# Reading a nanobody interface, swap by swap

How can one binder satisfy a surface that is both oily and charged? This site on a DUF91 domain-containing protein from a Candidatus Woesearchaeota archaeon combines hydrophobic strand residues, tyrosines on a helix, and loops bearing aspartate and lysine. Covering oily groups is generally favorable, but polar groups that lose their water need new partners.

The target sequence is: MYVEELSSIIEDEYDFVLRNIPIYSKRNRLVGEIDLMGIKDDKIDVYEVKCSHRIVKAQKQLKKIKKYYKDKVRNTFFFCGESGALLSV

The starting binder, a 118-residue nanobody, is: QVQLVESGGGLVQPGGSLRLSCVDSRSILSVGDNNWYRQAPGKERELVAALLLDGSTNYADSVKGRFTISRDNAKNTVYLQMRDLKPEDTAVYYCNLQFGGFPENGPWGQGTQVTVSS

A model of the two together, with the target as the first chain:
């Protein structure tokens, strides 16, 4: 629900927006999951969405995503669905 | 809308060569895995070649040594160079940009027909 709301708010800023993307290692292990990703200009913005303010868990997930995509990550955000806060992290 | 466009297919004799192109004007091809799939009539779609995000490549056993995938970021183009073509390579070839673990997450092209026939 919150991911869908955020997606509709941001989608005009990107050429492509994707939701709920699992990331697997070369050994087919799940290493992370992206709640929302916006793609523009050969870069991605990554959004972690929680219904409450669990920023530490979100930061751990984002660290894994940054290791996977490396220099392709432009911005990382945390969205708290209950408060509507969108934080650059 | 993101649209991948394939080109370069056609009719070729066995032993011949073709180079397929997959282009998108929006500079997105380098942020995912670039795949070529093919589908022959009555068969399931199969992965032929992949250029992964880290630059490594994978090929189906049936095409190893004959097909080469590459990307030119300045032209927003991914290529599939096909050599020593065989009748078994006859199929519609599709390019795909894959994000994460599933090819359905990203865009596909409409396909280009390759026919290998004497």
């Amino acid at each position: 629900m919150y991911v869908e709301e955020l997606s509709s708010i941001i989608e005009d800023e990107y050429d492509f927006v994707l939701r709920n993307i699992p990331i697997y290692s070369k050994r087919n292990r799940l290493v992370g999951e992206i709640d929302l990703m916006g793609i523009k200009d050969d870069k991605i913005d990554v959004y972690e969405v929680k219904c409450s303010h669990r920023i530490v868990k979100a930061q751990k997930q984002l660290k894994k995503i940054k290791k996977y995509y490396k220099d392709k990550v432009r911005n990382t955000f945390f969205f708290c669905g209950e408060s509507g806060a969108l934080l650059s992290v | 809308q993101v649209q991948l466009v394939e080109s370069g297919g056609g009719l070729v004799q066995p032993g011949g060569s073709l180079r397929l192109s997959c282009v998108d004007s929006r500079s997105i091809l380098s942020v995912g895995d670039n795949n070529w799939y093919r589908q022959a009539p009555g068969k399931e779609r199969e992965l032929v070649a992949a250029l992964l995000l880290d630059g490594s490549t994978n090929y189906a056993d049936s095409v190893k040594g004959r097909f080469t995938i590459s990307r030119d970021n300045a032209k927003n183009t991914v290529y599939l160079q096909m050599r020593d073509l065989k009748p078994e390579d006859t199929a519609v070839y599709y390019c795909n940009l894959q994000f994460g673990g599933f090819p359905e997450n990203g865009p596909w092209g409409q396909g280009t027909q390759v026919t290998v026939s004497s």

All structures and binding effects here are model predictions, so experiments might show something different. Numbering runs sequentially along each chain, without an antibody scheme, and CDR1, CDR2 and CDR3 are the nanobody's binding loops. Every swap is made in the current lead, the best binder so far.

## Design 1: Gly100 to Ala

What happens to binding in the Gly100 to Ala variant?

Prediction: It likely drops sharply, and the starting design remains the current lead.

Gly100, in CDR3, only grazes the target's Ile21, Pro22 and Tyr69. With alanine, the binder cannot be placed reliably. Glycine has no side chain and allows unusual backbone angles, so even a methyl group may crowd the loop or restrict its shape.

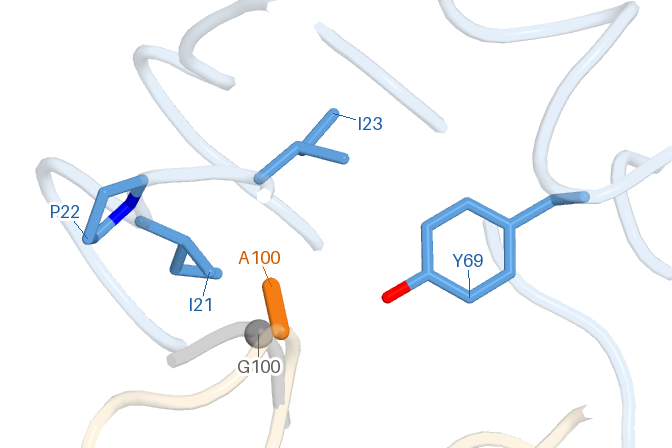
Gly100 to Ala, with the old residue gray, the new side chain orange, and target residues Ile21, Pro22, Ile23 and Tyr69 blue. Dashes in these pictures mark polar contacts in a single prediction; the discussion ignores those that don't recur across predictions.

## Design 2: Val31 to Gly and Leu53 to Ser

Would a variant with Val31 to Gly and Leu53 to Ser lose grip on the target?

Prediction: Yes, its grip is expected to loosen greatly.

Val31, in CDR1, nestles among the target's Ile39, Asp42, Lys43, Ile44 and Lys72. Leu53, in CDR2, rests on target Tyr68 and Tyr69. The variant has no dependable bound structure. Lost hydrophobic packing is a plausible cause, though neither swap can be blamed individually.

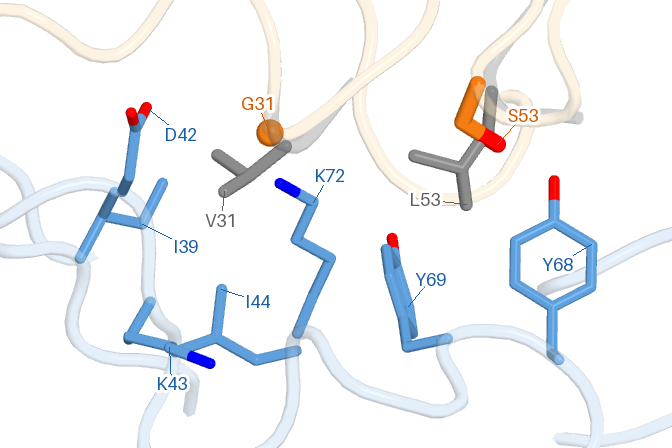
Val31 to Gly and Leu53 to Ser, laid onto the earlier pose, with target Ile39, Ile44, Tyr68 and Tyr69.

## Design 3: Val31 to Ala and Leu53 to Ile

Does Val31 to Ala with Leu53 to Ile improve, impair or maintain binding?

Prediction: It likely impairs binding severely.

Both side chains stay hydrophobic, yet no clear binding arrangement emerges. Alanine offers less to the patch around target Ile39, and isoleucine presents a different branching to the target's tyrosines. Shape probably matters at one or both positions.

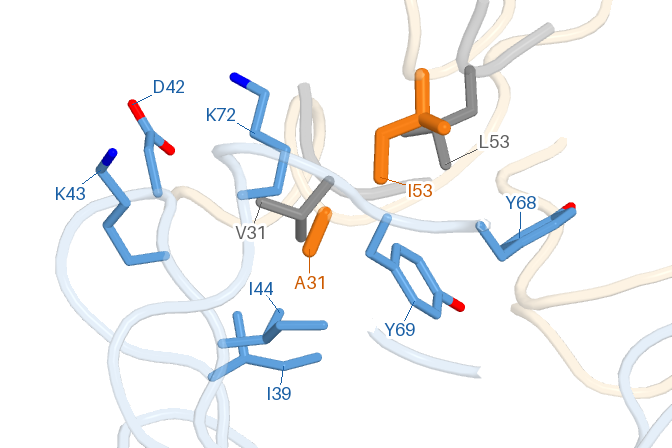
Val31 to Ala and Leu53 to Ile, with target Ile39, Ile44, Tyr68 and Tyr69.

## Design 4: Phe99 to Leu

Is the Phe99 to Leu variant at least as good as the current lead?

Prediction: No, it likely falls short.

Phe99, in CDR3, covers a hydrophobic patch formed by the target's Phe16, Leu18, Met37 and Ile39. Where the leucine variant sits is uncertain, but its smaller side chain probably cannot replace the broad, flat ring.

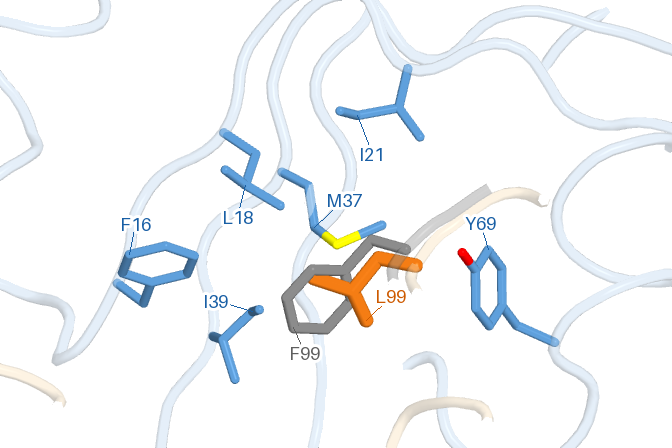
Phe99 to Leu, with target Phe16, Leu18, Met37 and Ile39.

## Design 5: Phe99 to Trp

How does Phe99 to Trp affect the bound state?

Prediction: The modelled bound state is strongly destabilized.

Tryptophan is also aromatic, but it yields no trustworthy fit against the patch around target Phe16. With smaller and larger replacements both faring worse, this patch appears to suit the size and shape of phenylalanine.

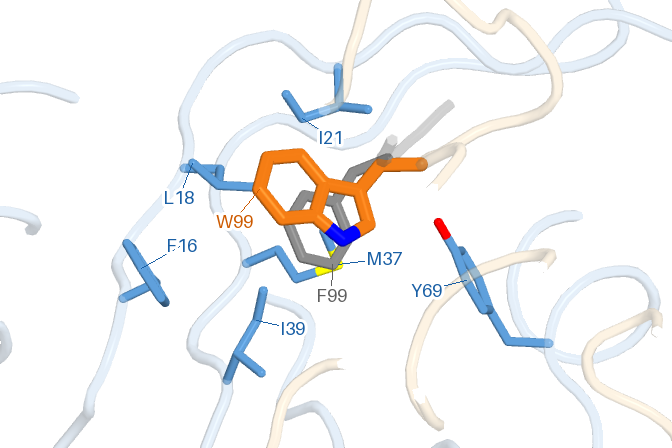
Phe99 to Trp, with target Phe16, Leu18, Met37 and Ile39.

## Design 6: Ser30 to Asp

What happens to binding with Ser30 to Asp?

Prediction: It likely goes down, so the starting design still leads.

Ser30, in CDR1, hydrogen-bonds to the target's Asp42 and Lys72. The variant's contacts cannot be assigned with confidence. Aspartate might attract the lysine, but its charged side chain cannot donate a hydrogen bond and may repel target Asp42.

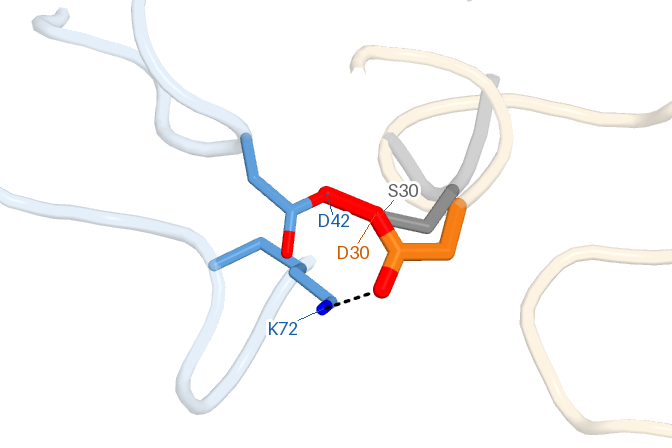
Ser30 to Asp, with target Asp42 and Lys72.

## Design 7: Ser30 to Gln and Phe102 to Asn

Would Ser30 to Gln with Phe102 to Asn loosen the binder's grip?

Prediction: No, its grip is expected to tighten. This design becomes the current lead.

Gln30 keeps serine's hydrogen bonding to target Asp42 and Lys72 and adds packing against Asp42. Its neutral amide can both donate and accept, which plausibly suits oppositely charged neighbors. In CDR3, Phe102 lies against target Pro22, whereas Asn102 finds no lasting partner. The swaps arrive together, so neither earns the credit alone.

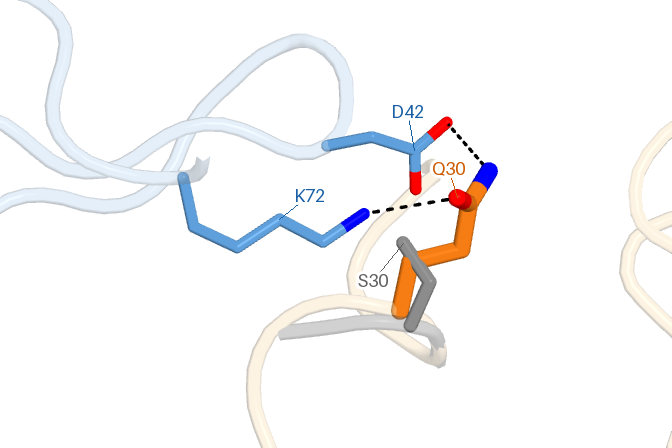
Ser30 to Gln, with target Asp42 and Lys72.

## Design 8: Arg26 to Lys

Does Arg26 to Lys improve, impair or maintain binding?

Prediction: It likely improves binding, and the swap joins the current lead.

At this CDR1 position, arginine and lysine alike lean against the target's Asp15, keeping a positive charge near an acid. The contacts do not explain lysine's advantage.

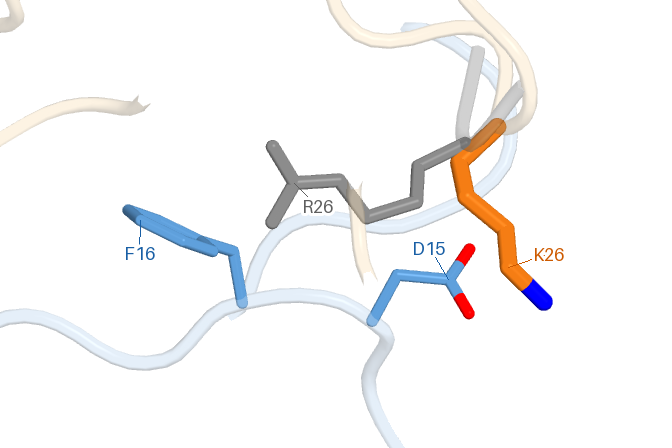
Arg26 to Lys, with target Asp15 and Phe16.

## Design 9: Gly100 to Ala

With the updated lead as the bar, does Gly100 to Ala clear it?

Prediction: No, it is expected to fall short.

Where glycine only brushes the surface, Ala100 packs against target Ile23 and makes a backbone hydrogen bond to target Tyr69. However, the binder's Gly101 loses its backbone pairing with target Pro22. The methyl group may gain its contact at the cost of shifting the loop.

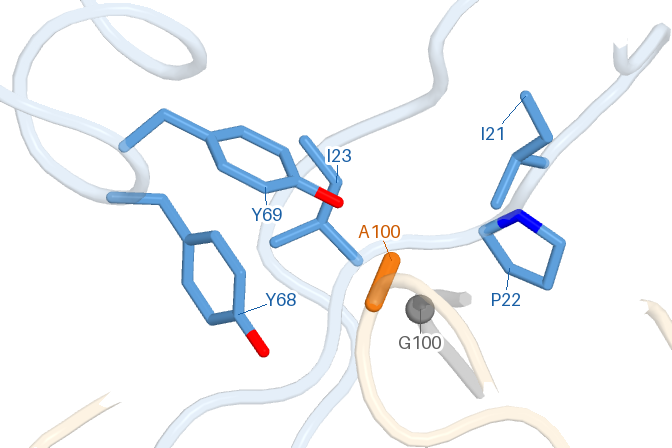
Gly100 to Ala, with target Pro22, Ile23, Tyr68 and Tyr69.

## Design 10: Gln30 to Thr and Val31 to Leu

What do Gln30 to Thr and Val31 to Leu together do to the bound state?

Prediction: They likely destabilize it.

Thr30 keeps a hydrogen bond to target Lys72 but gives up glutamine's hold on target Asp42. Leu31 retains valine's partners except target Ile39. The binder's Ser27 and Ile28 also lose their backbone hydrogen bonds to Asp42, suggesting that the paired swaps unseat part of CDR1.

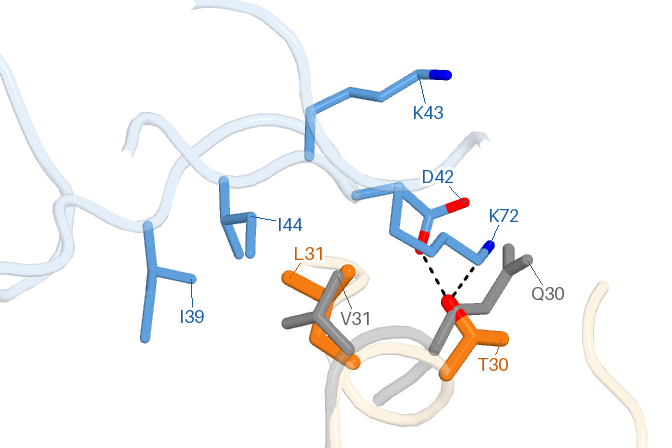
Gln30 to Thr and Val31 to Leu, with target Ile39, Asp42 and Lys72.

## Design 11: Pro103 to Arg

What happens to binding in the Pro103 to Arg variant?

Prediction: It likely goes up, making this design the current lead.

Neither residue at this CDR3 position touches the target consistently, but contacts change elsewhere. The binder's Gly100 now pairs backbone to backbone with target Tyr24, and Gly101 trades its pairing with target Pro22 for a backbone hydrogen bond to target Tyr68. In CDR2, Ser56 gains a hydrogen bond to the target's Lys26.

Proline's ring constrains the backbone, so replacing it may let CDR3 settle differently. Whether arginine itself matters is untested.

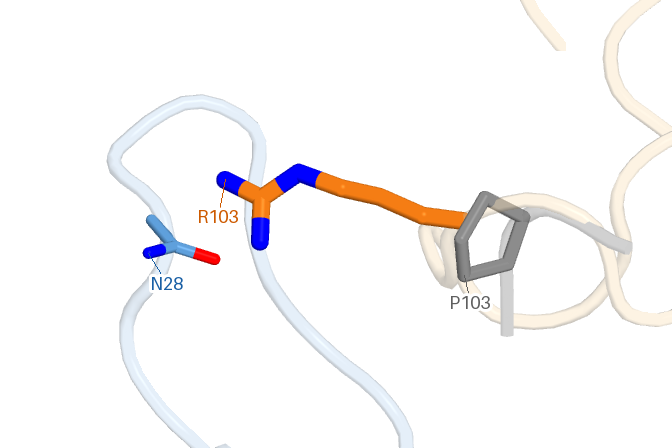
Pro103 to Arg, with target Asn28.

## Design 12: Gly100 to Ala

With Arg103 in place, would Gly100 to Ala cost the binder some grip?

Prediction: Yes, its grip would likely loosen.

Ala100 preserves glycine's backbone hydrogen bonds to target Tyr24 and Tyr69 and adds contact with target Ile23. These contacts do not account for the loss, though strain in the loop is a possibility.

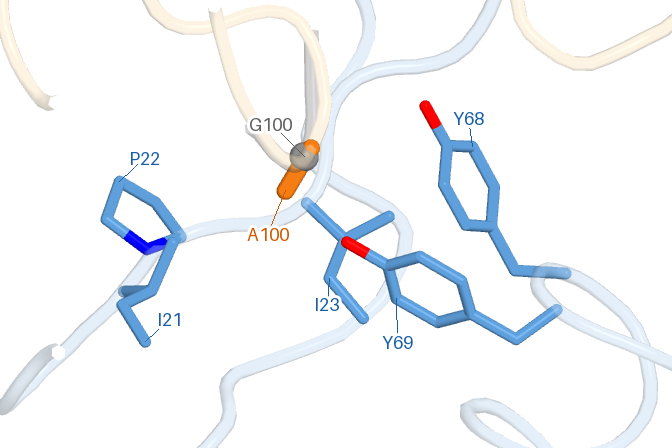
Gly100 to Ala, with target Ile21, Ile23 and Tyr69.

## Design 13: Asp54 to Trp and Gly100 to Leu

Does Asp54 to Trp with Gly100 to Leu improve, impair or maintain binding?

Prediction: It likely impairs binding greatly.

Asp54, in CDR2, forms a salt bridge with the target's Lys26. Trp54 instead lies against target Tyr69, Lys70 and Lys72 and hydrogen-bonds to the backbone of Tyr68. The binder's Ser56 also lets go of target Lys26.

Leu100 contacts target Ile21, Ile65, Tyr68 and Tyr69 but lacks glycine's backbone bonds to Tyr24 and Tyr69. The new packing apparently cannot repay the lost polar contacts, although each swap's share is unknown.

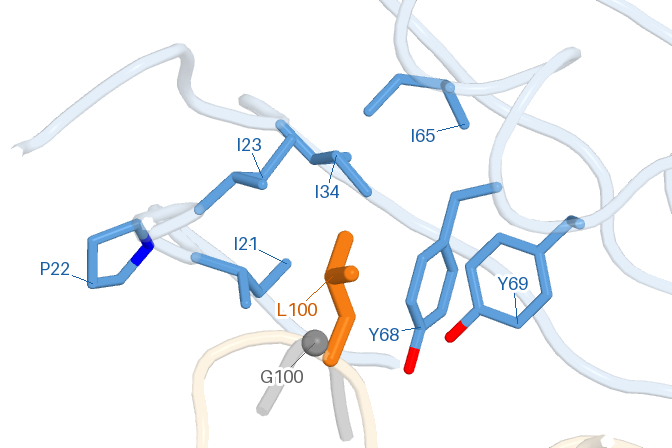
Gly100 to Leu, with target Ile21, Ile65, Tyr68 and Tyr69.

## Design 14: Gly100 to Thr

Does the Gly100 to Thr variant at least match the current lead?

Prediction: No, it likely falls far short.

Thr100 presses against target Ile21 and Ile23 and forfeits the backbone bonds to Tyr24 and Tyr69. The binder's Phe99 gains a backbone bond to target Tyr69 and Arg103 meets target Tyr24, but Ser56 releases target Lys26. As with alanine, a side chain here seems to interfere with the loop's preferred shape.

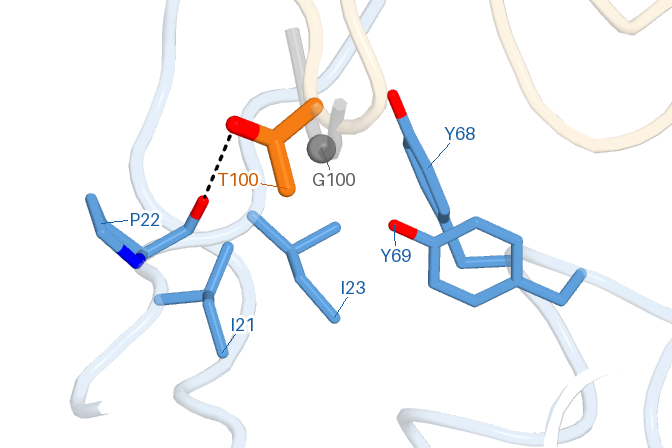
Gly100 to Thr, with target Ile21, Ile23 and Tyr69.

## Design 15: Ser27 to Arg and Gln30 to Asn

How do Ser27 to Arg and Gln30 to Asn affect the bound state?

Prediction: The modelled bound state is destabilized.

In CDR1, Arg27 keeps serine's backbone pairing with target Asp42 and adds packing and a salt bridge there, while leaving target Asp41. Asn30 still touches Asp42, but glutamine's hydrogen bonds give way to a backbone bond to target Lys72. The binder's Ile28 and Leu29 lose their backbone bonds to Asp42. Whichever swap is responsible, the salt bridge seems to be worth less than the lost network.

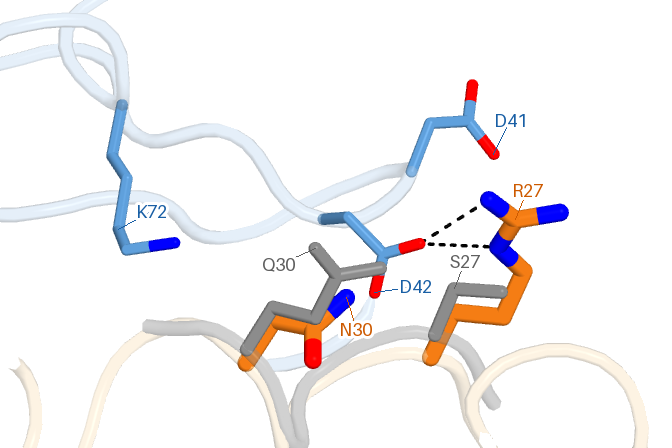
Ser27 to Arg and Gln30 to Asn, with target Asp41, Asp42 and Lys72.

## Design 16: Ile28 to Arg

What happens to binding with Ile28 to Arg?

Prediction: It likely goes down.

Ile28, in CDR1, rests on target Ile39 while its backbone bonds to target Asp42. Arginine reaches target Phe16 as well as Ile39, but the backbone bonds from binder positions 28, 29 and 30 to Asp42 disappear, as does Ser27's contact with target Asp41. A long, charged side chain on this oily patch may pull the loop out of line.

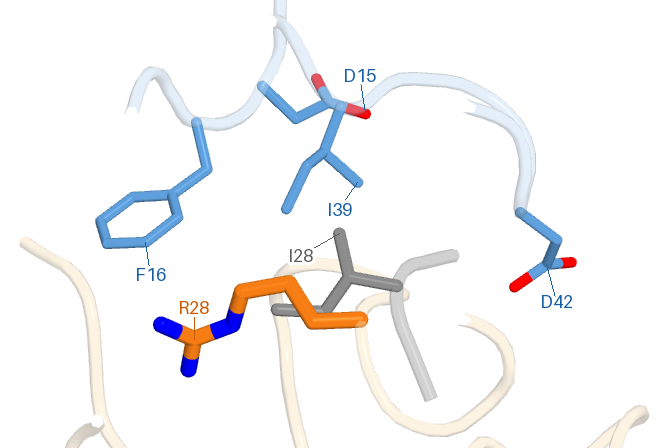
Ile28 to Arg, with target Phe16, Ile39 and Asp42.

## Design 17: Leu29 to Tyr

Would the Leu29 to Tyr variant lose grip on the target?

Prediction: Yes, its grip is expected to weaken.

This CDR1 position bonds to target Asp42 through its backbone with either residue, so the contacts leave the result unexplained. The larger ring might fit less comfortably within the binder itself.

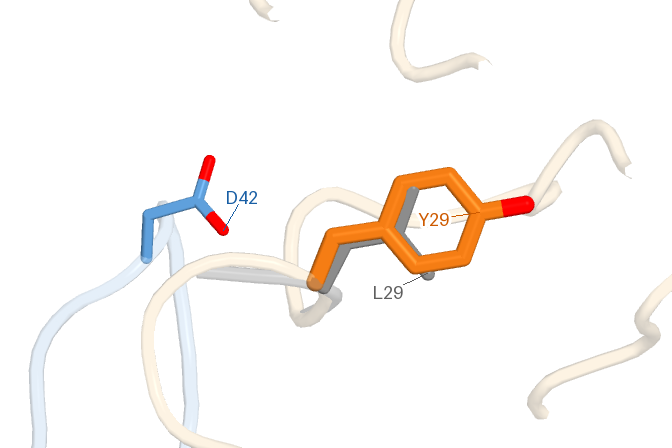
Leu29 to Tyr, with target Asp42.

## Design 18: Asn102 to Leu

Does Asn102 to Leu improve, impair or maintain binding?

Prediction: It likely impairs binding.

In the current lead, Asn102 hydrogen-bonds to the backbone of target Pro22 and lies against target Tyr24. Leucine's side chain cannot hydrogen-bond and simply touches Pro22. The binder's Gly101 regains its earlier pairing with Pro22, while Gly100 loses its bonds to target Tyr24 and Tyr69, and Ser56 its bond to target Lys26. The amide probably helps hold CDR3 in its newer arrangement.

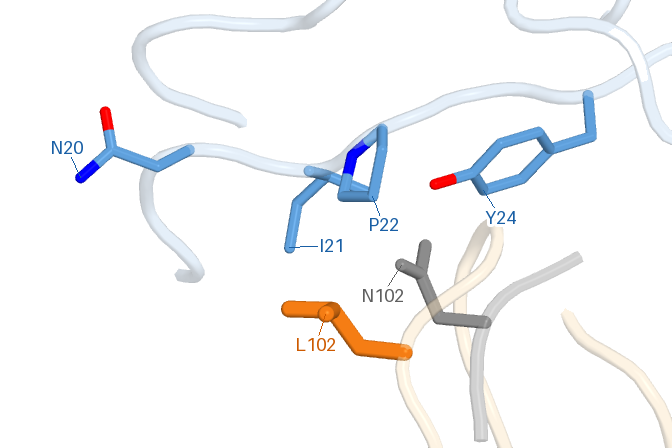
Asn102 to Leu, with target Pro22 and Tyr24.

## Design 19: Gln30 to Thr

Does Gln30 to Thr alone give a binder at least as good as the current lead?

Prediction: No, it likely falls short.

Thr30 still touches target Asp42 and hydrogen-bonds to it and to target Lys72. Yet the backbone bonds from binder positions 28, 29 and 30 to Asp42 are gone. Shorter and branched near the backbone, threonine may reach the same partners only by repositioning the loop.

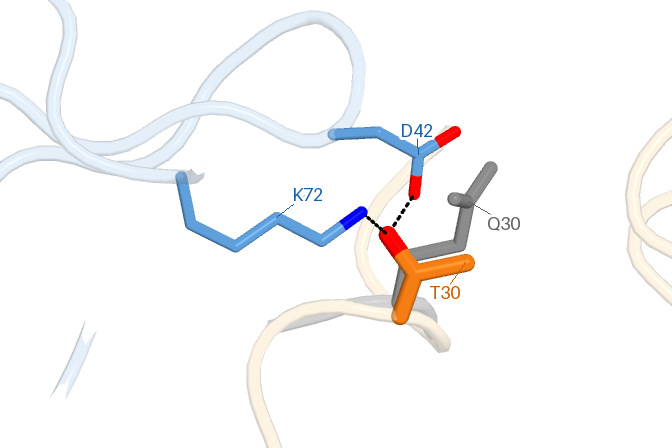
Gln30 to Thr, with target Asp42 and Lys72.

## What does this target want from a binder?

The best binder overall is design 11, which carries Arg26 to Lys, Ser30 to Gln, Phe102 to Asn and Pro103 to Arg. It is predicted to bind far better than the start, with moderate confidence in its modelled interface.

Its sequence is: QVQLVESGGGLVQPGGSLRLSCVDSKSILQVGDNNWYRQAPGKERELVAALLLDGSTNYADSVKGRFTISRDNAKNTVYLQMRDLKPEDTAVYYCNLQFGGNRENGPWGQGTQVTVSS

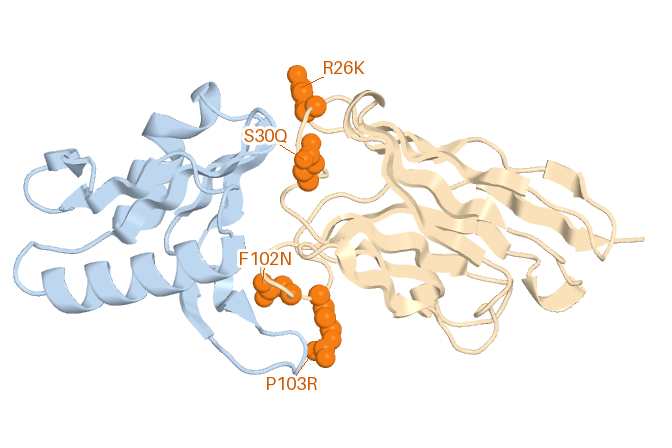
The whole final complex, with the target pale blue, the binder pale orange, and side chains that differ from the start as orange spheres.

On the oily surfaces, the predictions favor closely fitted hydrophobic side chains. Phenylalanine at binder position 99 suits the target's Phe16, Leu18, Met37 and Ile39, and isoleucine at 28 suits target Ile39. The binder's Val31 and Leu53 also appear worth keeping, although they change only in paired swaps.

Around target Asp42, the predictions favor an intact network of CDR1 backbone hydrogen bonds, with a long, neutral glutamine at binder position 30. They also prefer lysine at 26 and leucine at 29, for unclear reasons. In CDR2, Asp54 and Ser56 supply polar partners for the target's Lys26, though neither is tested alone.

In CDR3, they favor glycine at 100, asparagine at 102 and arginine over proline at 103, a combination in which the loop's backbone bonds to target Tyr24, Tyr68 and Tyr69.

The predictions argue against adding a side chain at binder position 100, resizing Phe99, placing aspartate or threonine at 30, or putting arginine at 28. Above all, they disfavor extra packing or charge pairing that comes at the expense of the loops' backbone hydrogen bonds.